# A nanobody against an anti-sigma-factor antagonist

Our target is an anti-sigma-factor antagonist from *Thermincola potens*, or possibly one domain of it. The site is a largely helical surface that mixes hydrophobic and polar side chains. Every structure and binding outcome here comes from computation rather than experiment.

The target sequence: MCMLQINRAETGETVQISLSGDLDISSVNIFRRCTDDLCSDAREIHFDLSGLEFIDSTGVGALAEMVDLLEGKGYKVKFTNITDDIYEILEIIGLPQWLGEEKFYRQNE

The starting nanobody: QVQLVESGGALVQPGGSLRLSCAASGFTLSGSVVRWYRQAPGKEREWVAGMMLILDMTSYEDSVKGRFTISRDDARNTVYLQMNSLKPEDTAVYYCNVIQLTDYWGQGTQVTVSS

Computed backbone of the complex, before any changes:
Amino acid sequence: MCMLQINRAETGETVQISLSGDLDISSVNIFRRCTDDLCSDAREIHFDLSGLEFIDSTGVGALAEMVDLLEGKGYKVKFTNITDDIYEILEIIGLPQWLGEEKFYRQNE
Amino acid sequence: QVQLVESGGALVQPGGSLRLSCAASGFTLSGSVVRWYRQAPGKEREWVAGMMLILDMTSYEDSVKGRFTISRDDARNTVYLQMNSLKPEDTAVYYCNVIQLTDYWGQGTQVTVSS
């Protein structure tokens, strides 16, 4: 069991948020706060999922809610470096179909 | 055989209500994203509402928020679109779209709102 860790880095108008470990019912509240203090200069939020080891339906729901929140504030949102195992879970639940496949970038893309 | 069948389209007066059905056969809707689209004469098809069934999440186009409600009946393998406070601008053919691994579309059902 891997505790969720979140690293945030800002480069120009892009904020990169890297997730490591498990995103599930025990960790979603940590995730929900990851954008609390965003600078108004940011225009794009990129969630790097390369370190994500597990996600359940609660975690997928939290991703959907975060995109709605951030896009409502005018940010462009992308999910990057998605491993095959994680992408399969997202696809089975329907998240890329729900939010738009153009927001999802698998590893090696 | 995989099928989606829309039903419930009718002629109604402004302010009236209709419930559209999207019934699936040959596959189970669970694990799907279900979307309703509409196309008025001479216009592009537009998204109206959607439901991500596993998460019970719904989303609506701004012009229908508060008037339209999407719901499901798993026992009947069916998704509904409840349309209240109908306006003439809601006149269109309504289509059900289901996405699982393969993209499925129904044939459409006509909704006409006029005096």
């Amino acid at each position: 069991m891997c505790m969720l860790q979140i690293n945030r880095a800002e480069t120009g108008e892009t904020v990169q948020i890297s997730l490591s470990g498990d995103l599930d019912i025990s960790s979603v509240n940590i995730f929900r706060r990851c954008t609390d203090d965003l600078c108004s200069d940011a225009r794009e939020i990129h969630f790097d999922l390369s370190g994500l080891e597990f996600i359940d339906s609660t975690g997928v729901g939290a991703l959907a809610e975060m995109v709605d929140l951030l896009e409502g504030k005018g940010y462009k949102v992308k999910f990057t470096n998605i491993t095959d195992d994680i992408y399969e879970i997202l696809e089975i639940i329907g998240l890329p179909q729900w939010l738009g496949e153009e927001k999802f970038y698998r590893q090696n893309e | 055989q995989v099928q989606l069948v829309e039903s419930g389209g009718a002629l109604v007066q402004p302010g009236g209500s209709l419930r559209l059905s999207c019934a699936a056969s040959g596959f189970t809707l669970s694990g799907s994203v279900v979307r309703w689209y509409r196309q008025a004469p001479g216009k592009e098809r537009e998204w109206v509402a959607g439901m991500m069934l596993i998460l019970d999440m719904t989303s609506y186009e701004d012009s229908v928020k508060g008037r339209f409600t999407i719901s499901r009946d798993d026992a009947r393998n069916t998704v509904y679109l409840q349309m209240n406070s109908l306006k003439p601008e809601d006149t269109a053919v309504y289509y059900c779209n289901v996405i699982q691994l393969t993209d499925y579309w129904g044939q459409g059902t006509q909704v006409t709102v006029s005096s």

Numbering is sequential along each chain, with no antibody scheme. At the start, the binder's CDR2 lies against target Ser57, Val60, Ala64, Ile93, Leu95 and Trp98. Val33 in CDR1 meets target Gly94, Gln97 and Trp98, and Ile99 in CDR3 rests on Gln97. Each trial alters the best design so far, which we call the reference.

## CDR2 and the hydrophobic patch

We begin with M52F+I54N+T58I+I99Y, and the modelled interface deteriorates. In the reference, binder Met52 covers target Leu95 and Trp98, Ile54 meets Ile93, Thr58 grazes Trp98, and Ile99 meets Gln97. The variant has no reliable placement. Added bulk or lost hydrophobic contact could be responsible, but we cannot single out a substitution.

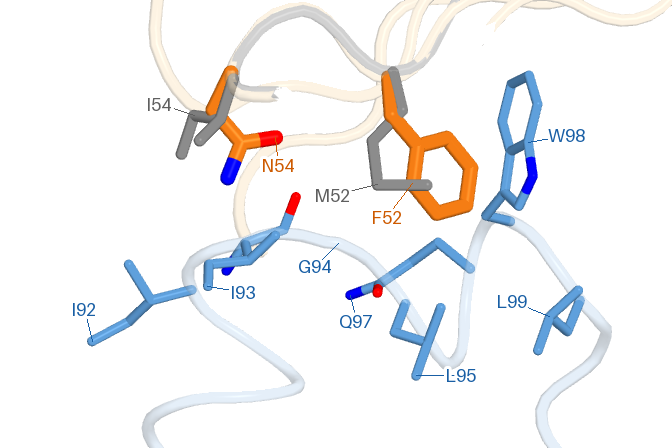
M52F and I54N overlaid on the earlier pose near target Ile93, Leu95 and Trp98, with old side chains gray, new ones orange and target residues blue. Here and below, any dashes link polar atoms that lie close in one sampled model; the text follows the consensus of the predictions, so the two can differ.

G50V is predicted to be deleterious. Binder Gly50 only brushes target Trp98, and with valine the docking becomes uncertain. A branched side chain may need more room than this spot offers.

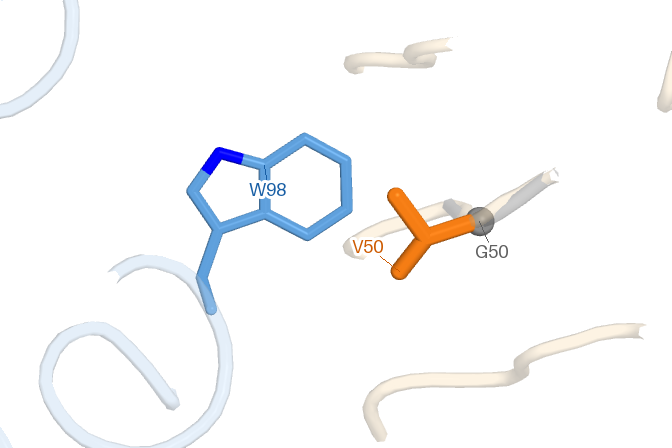
G50V overlaid on the earlier pose, beside target Trp98.

With G50S, predicted affinity is essentially unchanged. The serine sits against target Trp98, and binder Met57 now reaches that ring too. A small side chain apparently fits, but the added contact brings no advantage, so glycine stays.

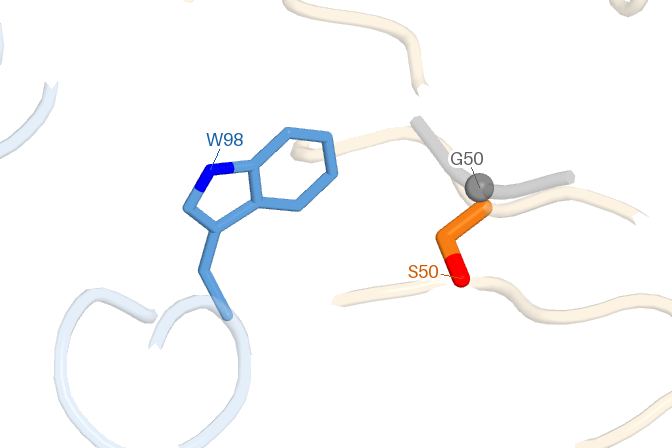
G50S beside target Trp98.

I54F lowers predicted affinity. Binder Ile54 lies against target Ile93, whereas the phenylalanine variant finds no convincing pose. Both side chains are hydrophobic, so the ring's size or shape is the likelier difficulty.

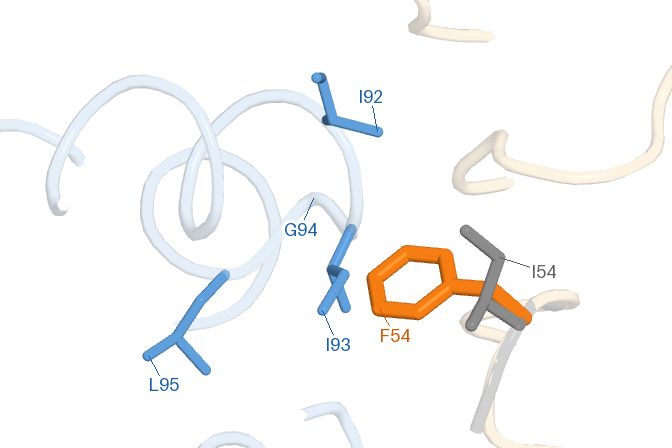
I54F overlaid on the earlier pose, near target Ile92, Ile93 and Leu95.

Next comes G50L, and the modelled interface worsens. Glycine's light touch on target Trp98 gives way to an unsettled complex. Alongside valine and serine, this suggests space for only a very small residue.

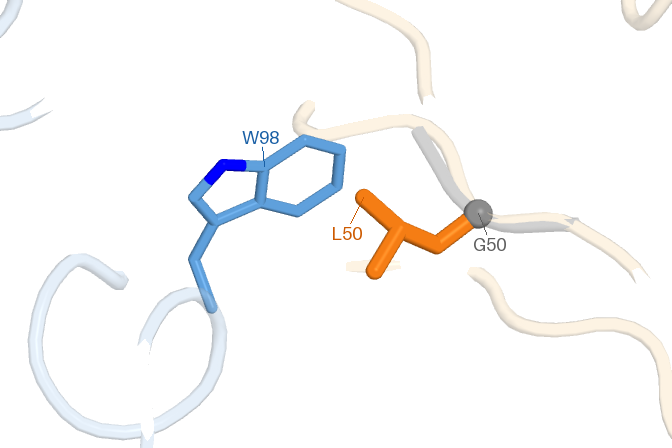
G50L overlaid on the earlier pose, next to target Trp98.

## The Ala64 helix and the surface around Trp98

M57L is predicted to be deleterious. Binder Met57 rests on target Ala64, and the leucine variant cannot be placed with confidence. Leucine is shorter and branched, so it may not follow the helix surface as flexible methionine does.

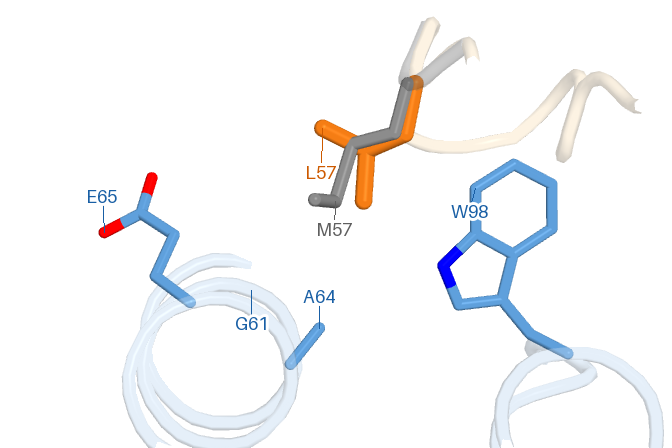
M57L overlaid on the earlier pose, near target Ala64, Glu65 and Trp98.

For I54H+M57L+S59A+Q100S, predicted affinity is lower. The original residues touch target Ile93, Ala64, Trp98 and, faintly, Gln97, respectively, and no dependable pose survives their replacement. M57L is unfavorable alone, so we learn little about its companions.

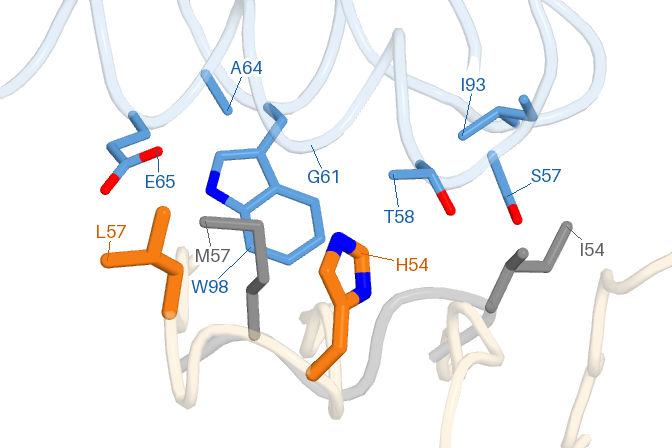
M57L and I54H near target Ala64, Ile93 and Trp98.

With M57Y, the modelled interface improves. Tyrosine keeps methionine's contact with target Ala64, adds packing against Trp98 and forms a hydrogen bond to Asp68. Binder Ile54 also picks up target Ile92. A ring tipped with a hydroxyl plausibly suits a spot where nonpolar surface borders a carboxylate. This becomes the reference.

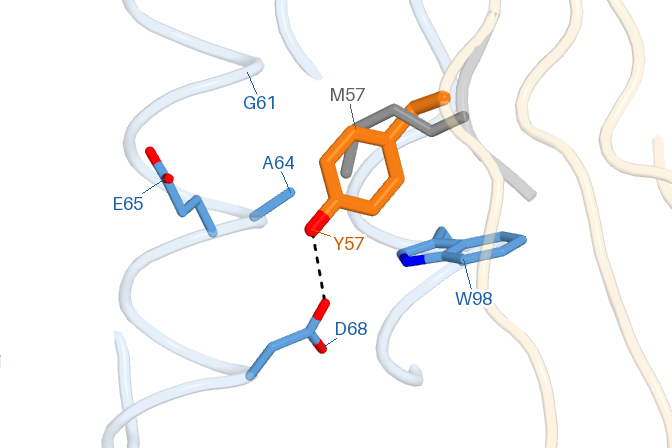
M57Y among target Ala64, Asp68 and Trp98.

V33A is predicted to be neutral. Alanine keeps valine's contact with target Trp98 but gives up Gly94 and Gln97. Binder Arg35 gains contact with Trp98, while binder Ile54 and Ser59 let go of target Ile92 and Trp98, respectively. Gains and losses seem to balance, and we keep valine.

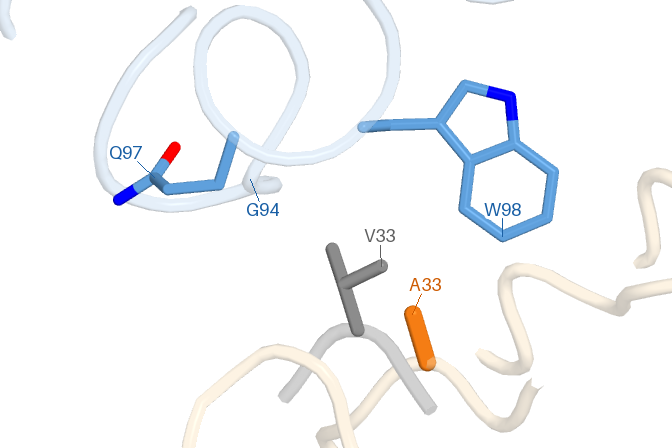
V33A beside target Gly94, Gln97 and Trp98.

L55F sends predicted affinity sharply lower. Binder Leu55 nestles among target Ser57, Val60 and Ile93, and phenylalanine leaves the complex without a credible arrangement. This niche probably accommodates a compact aliphatic group better than a rigid ring.

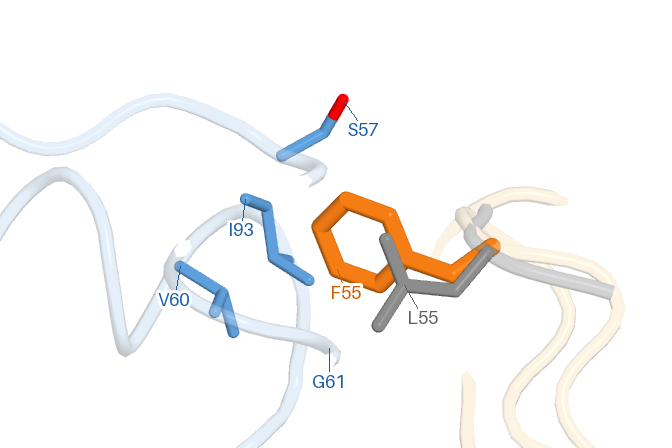
L55F overlaid on the earlier pose, among target Ser57, Val60 and Ile93.

Under Y57V, the modelled interface deteriorates greatly, and the binder's position becomes uncertain. Valine is presumably too short to span target Ala64 and Trp98, and it has no hydroxyl to offer Asp68.

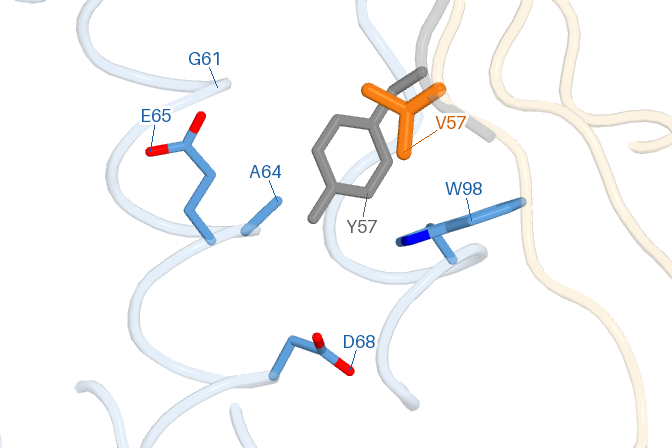
Y57V near target Ala64, Asp68 and Trp98.

Y57W is predicted to be strongly deleterious. No trustworthy pose replaces tyrosine's contacts with target Ala64, Asp68 and Trp98. Being aromatic is evidently not enough: tryptophan is wider and holds its hydrogen-bond donor in a different place.

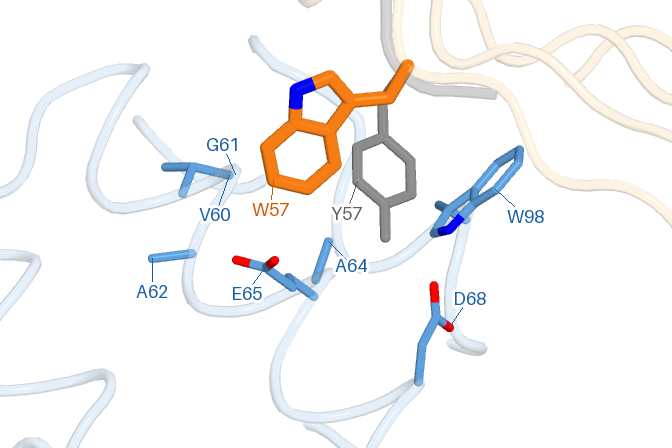
Y57W overlaid on the earlier pose, near target Ala64, Asp68 and Trp98.

Predicted affinity falls steeply with V33L+G50F+Y57R+I99H. These substitutions enlarge two binder residues beside target Trp98, remove the tyrosine bonded to Asp68, and put a polar ring where isoleucine meets Gln97. Arginine could in principle pair with aspartate, but the docking is too uncertain to show this or to assign blame.

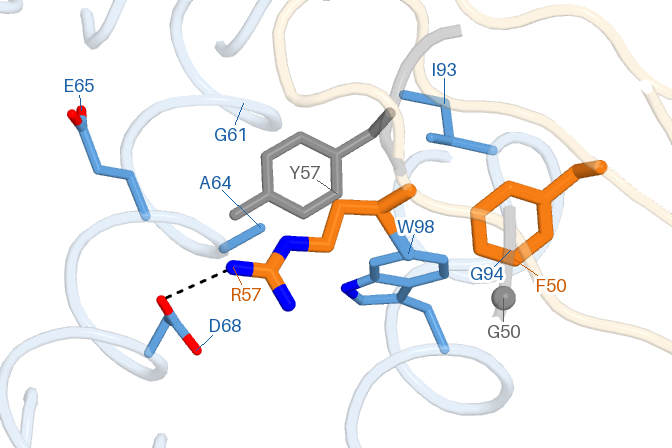
Y57R and G50F near target Ala64, Asp68 and Trp98.

## CDR3 and the Gln97 edge

I99V is predicted to be beneficial. Valine rests on target Gln97 just as isoleucine does, so the contacts do not explain the gain. Having one less carbon may simply ease the fit. Val99 joins the reference.

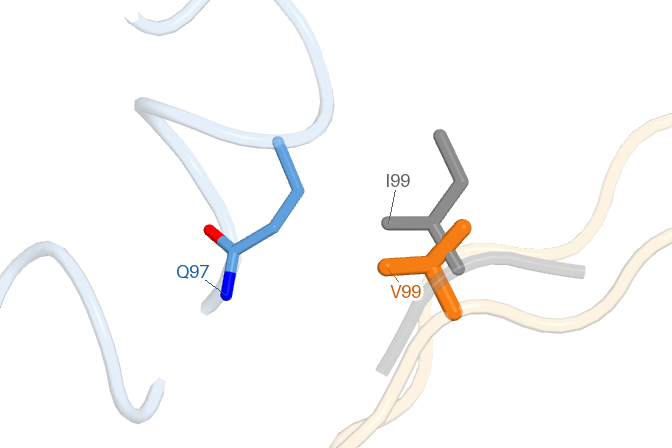
I99V beside target Gln97.

D103E gives higher predicted affinity. Neither aspartate nor glutamate at this CDR3 position touches the target consistently, and the charge is unchanged. Any effect is presumably indirect, perhaps through the loop's shape. We carry Glu103 forward.

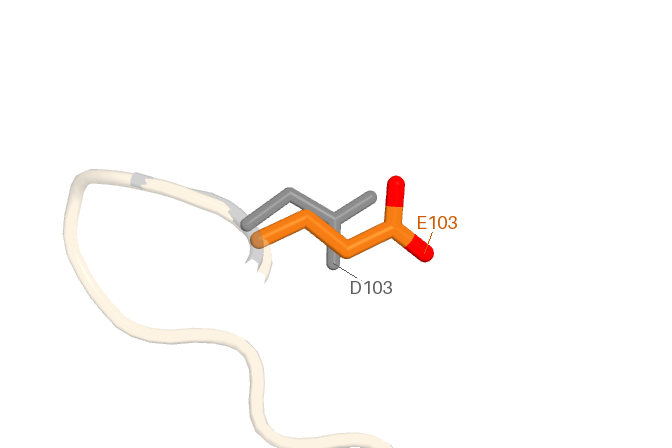
D103E, with no target residue close enough to be drawn.

## CDR1 and CDR2 facing Trp98

With V33G, the modelled interface deteriorates badly. Valine's packing against target Gly94, Gln97 and Trp98 shrinks to a glancing touch on Trp98. Binder Arg35 gains contact with that ring, but binder Tyr57 and Ser59 lose it, and binder Val99 leaves target Gln97. Since alanine was tolerated earlier, this arrangement seems to need at least a small side chain here.

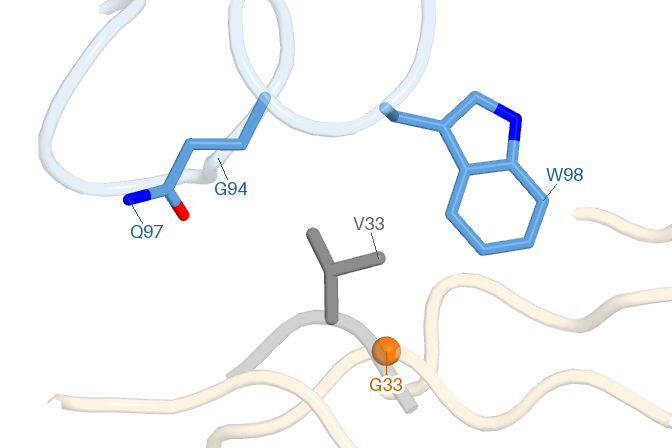
V33G beside target Gly94, Gln97 and Trp98.

V33G+M52H+L53F+S59A is predicted to be beneficial, and it becomes the reference. The binder shifts on the target. Gly33 again only skims target Trp98, His52 keeps methionine's contact with Trp98 but drops Leu95, and Ala59 meets Leu69 where serine met Trp98. Position 53 has no persistent target contact before or after.

Elsewhere, binder Arg35 trades its hydrogen bond to the backbone of target Gln97 for a salt bridge with Asp68 and packing against Trp98. Framework Trp47 also settles against Asp68, while binder Ile54 and Leu55 release target Ile93 and Ser57, respectively. The new pose may be why a glycine so costly alone is acceptable here, though no single substitution can take the credit.

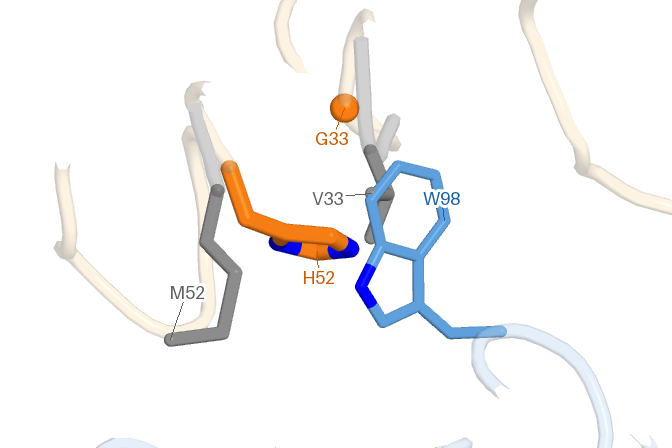
M52H and V33G beside target Trp98, with the old binder overlaid on the new pose.

## The whole interface

The best design overall carries V33G+M52H+L53F+M57Y+S59A+I99V+D103E. Its predicted affinity is far higher than that of the starting nanobody, and its interface is modelled with confidence.

The final sequence: QVQLVESGGALVQPGGSLRLSCAASGFTLSGSGVRWYRQAPGKEREWVAGMHFILDYTAYEDSVKGRFTISRDDARNTVYLQMNSLKPEDTAVYYCNVVQLTEYWGQGTQVTVSS

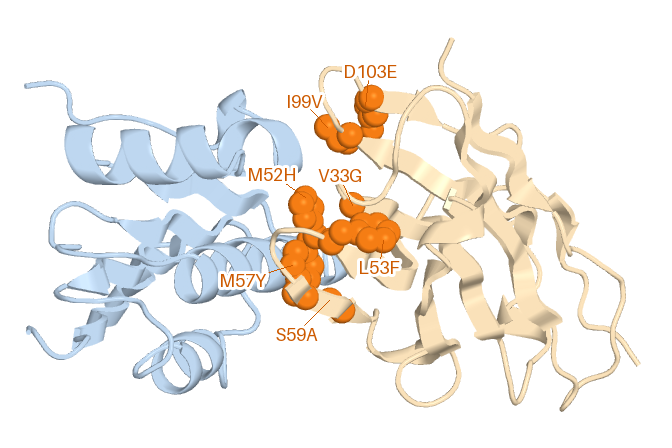
The final complex, with the target pale blue, the binder pale orange and side chains that differ from the start shown as orange spheres.

So what does this target want? The predictions favor a binder that surrounds target Trp98 and offers polar partners to Asp68. Binder Tyr57 does both, hydrogen-bonding to each while lying along target Ala64, Glu65 and Asp68. Binder Arg35 supplies a positive charge for Asp68 and joins His52, Leu55 and Val99 against Trp98.

Around that center, the predictions favor modest aliphatic residues: leucine at binder position 55, against target Val60, and valine at 99. In the final pose, binder Ala59 meets target Leu69, framework Trp47 covers target Asp68, Leu69 and Gly72, and binder Gln100 makes a backbone hydrogen bond to target Gln97. Glutamate is preferred at binder position 103, for reasons the contacts leave open.

The predictions argue against anything larger than serine at binder position 50, phenylalanine at 54 or 55, and leucine, valine or tryptophan at 57. Glycine at 33 is favored only in company with the substitutions that accompany the shifted pose, so judge each side chain together with its neighbors.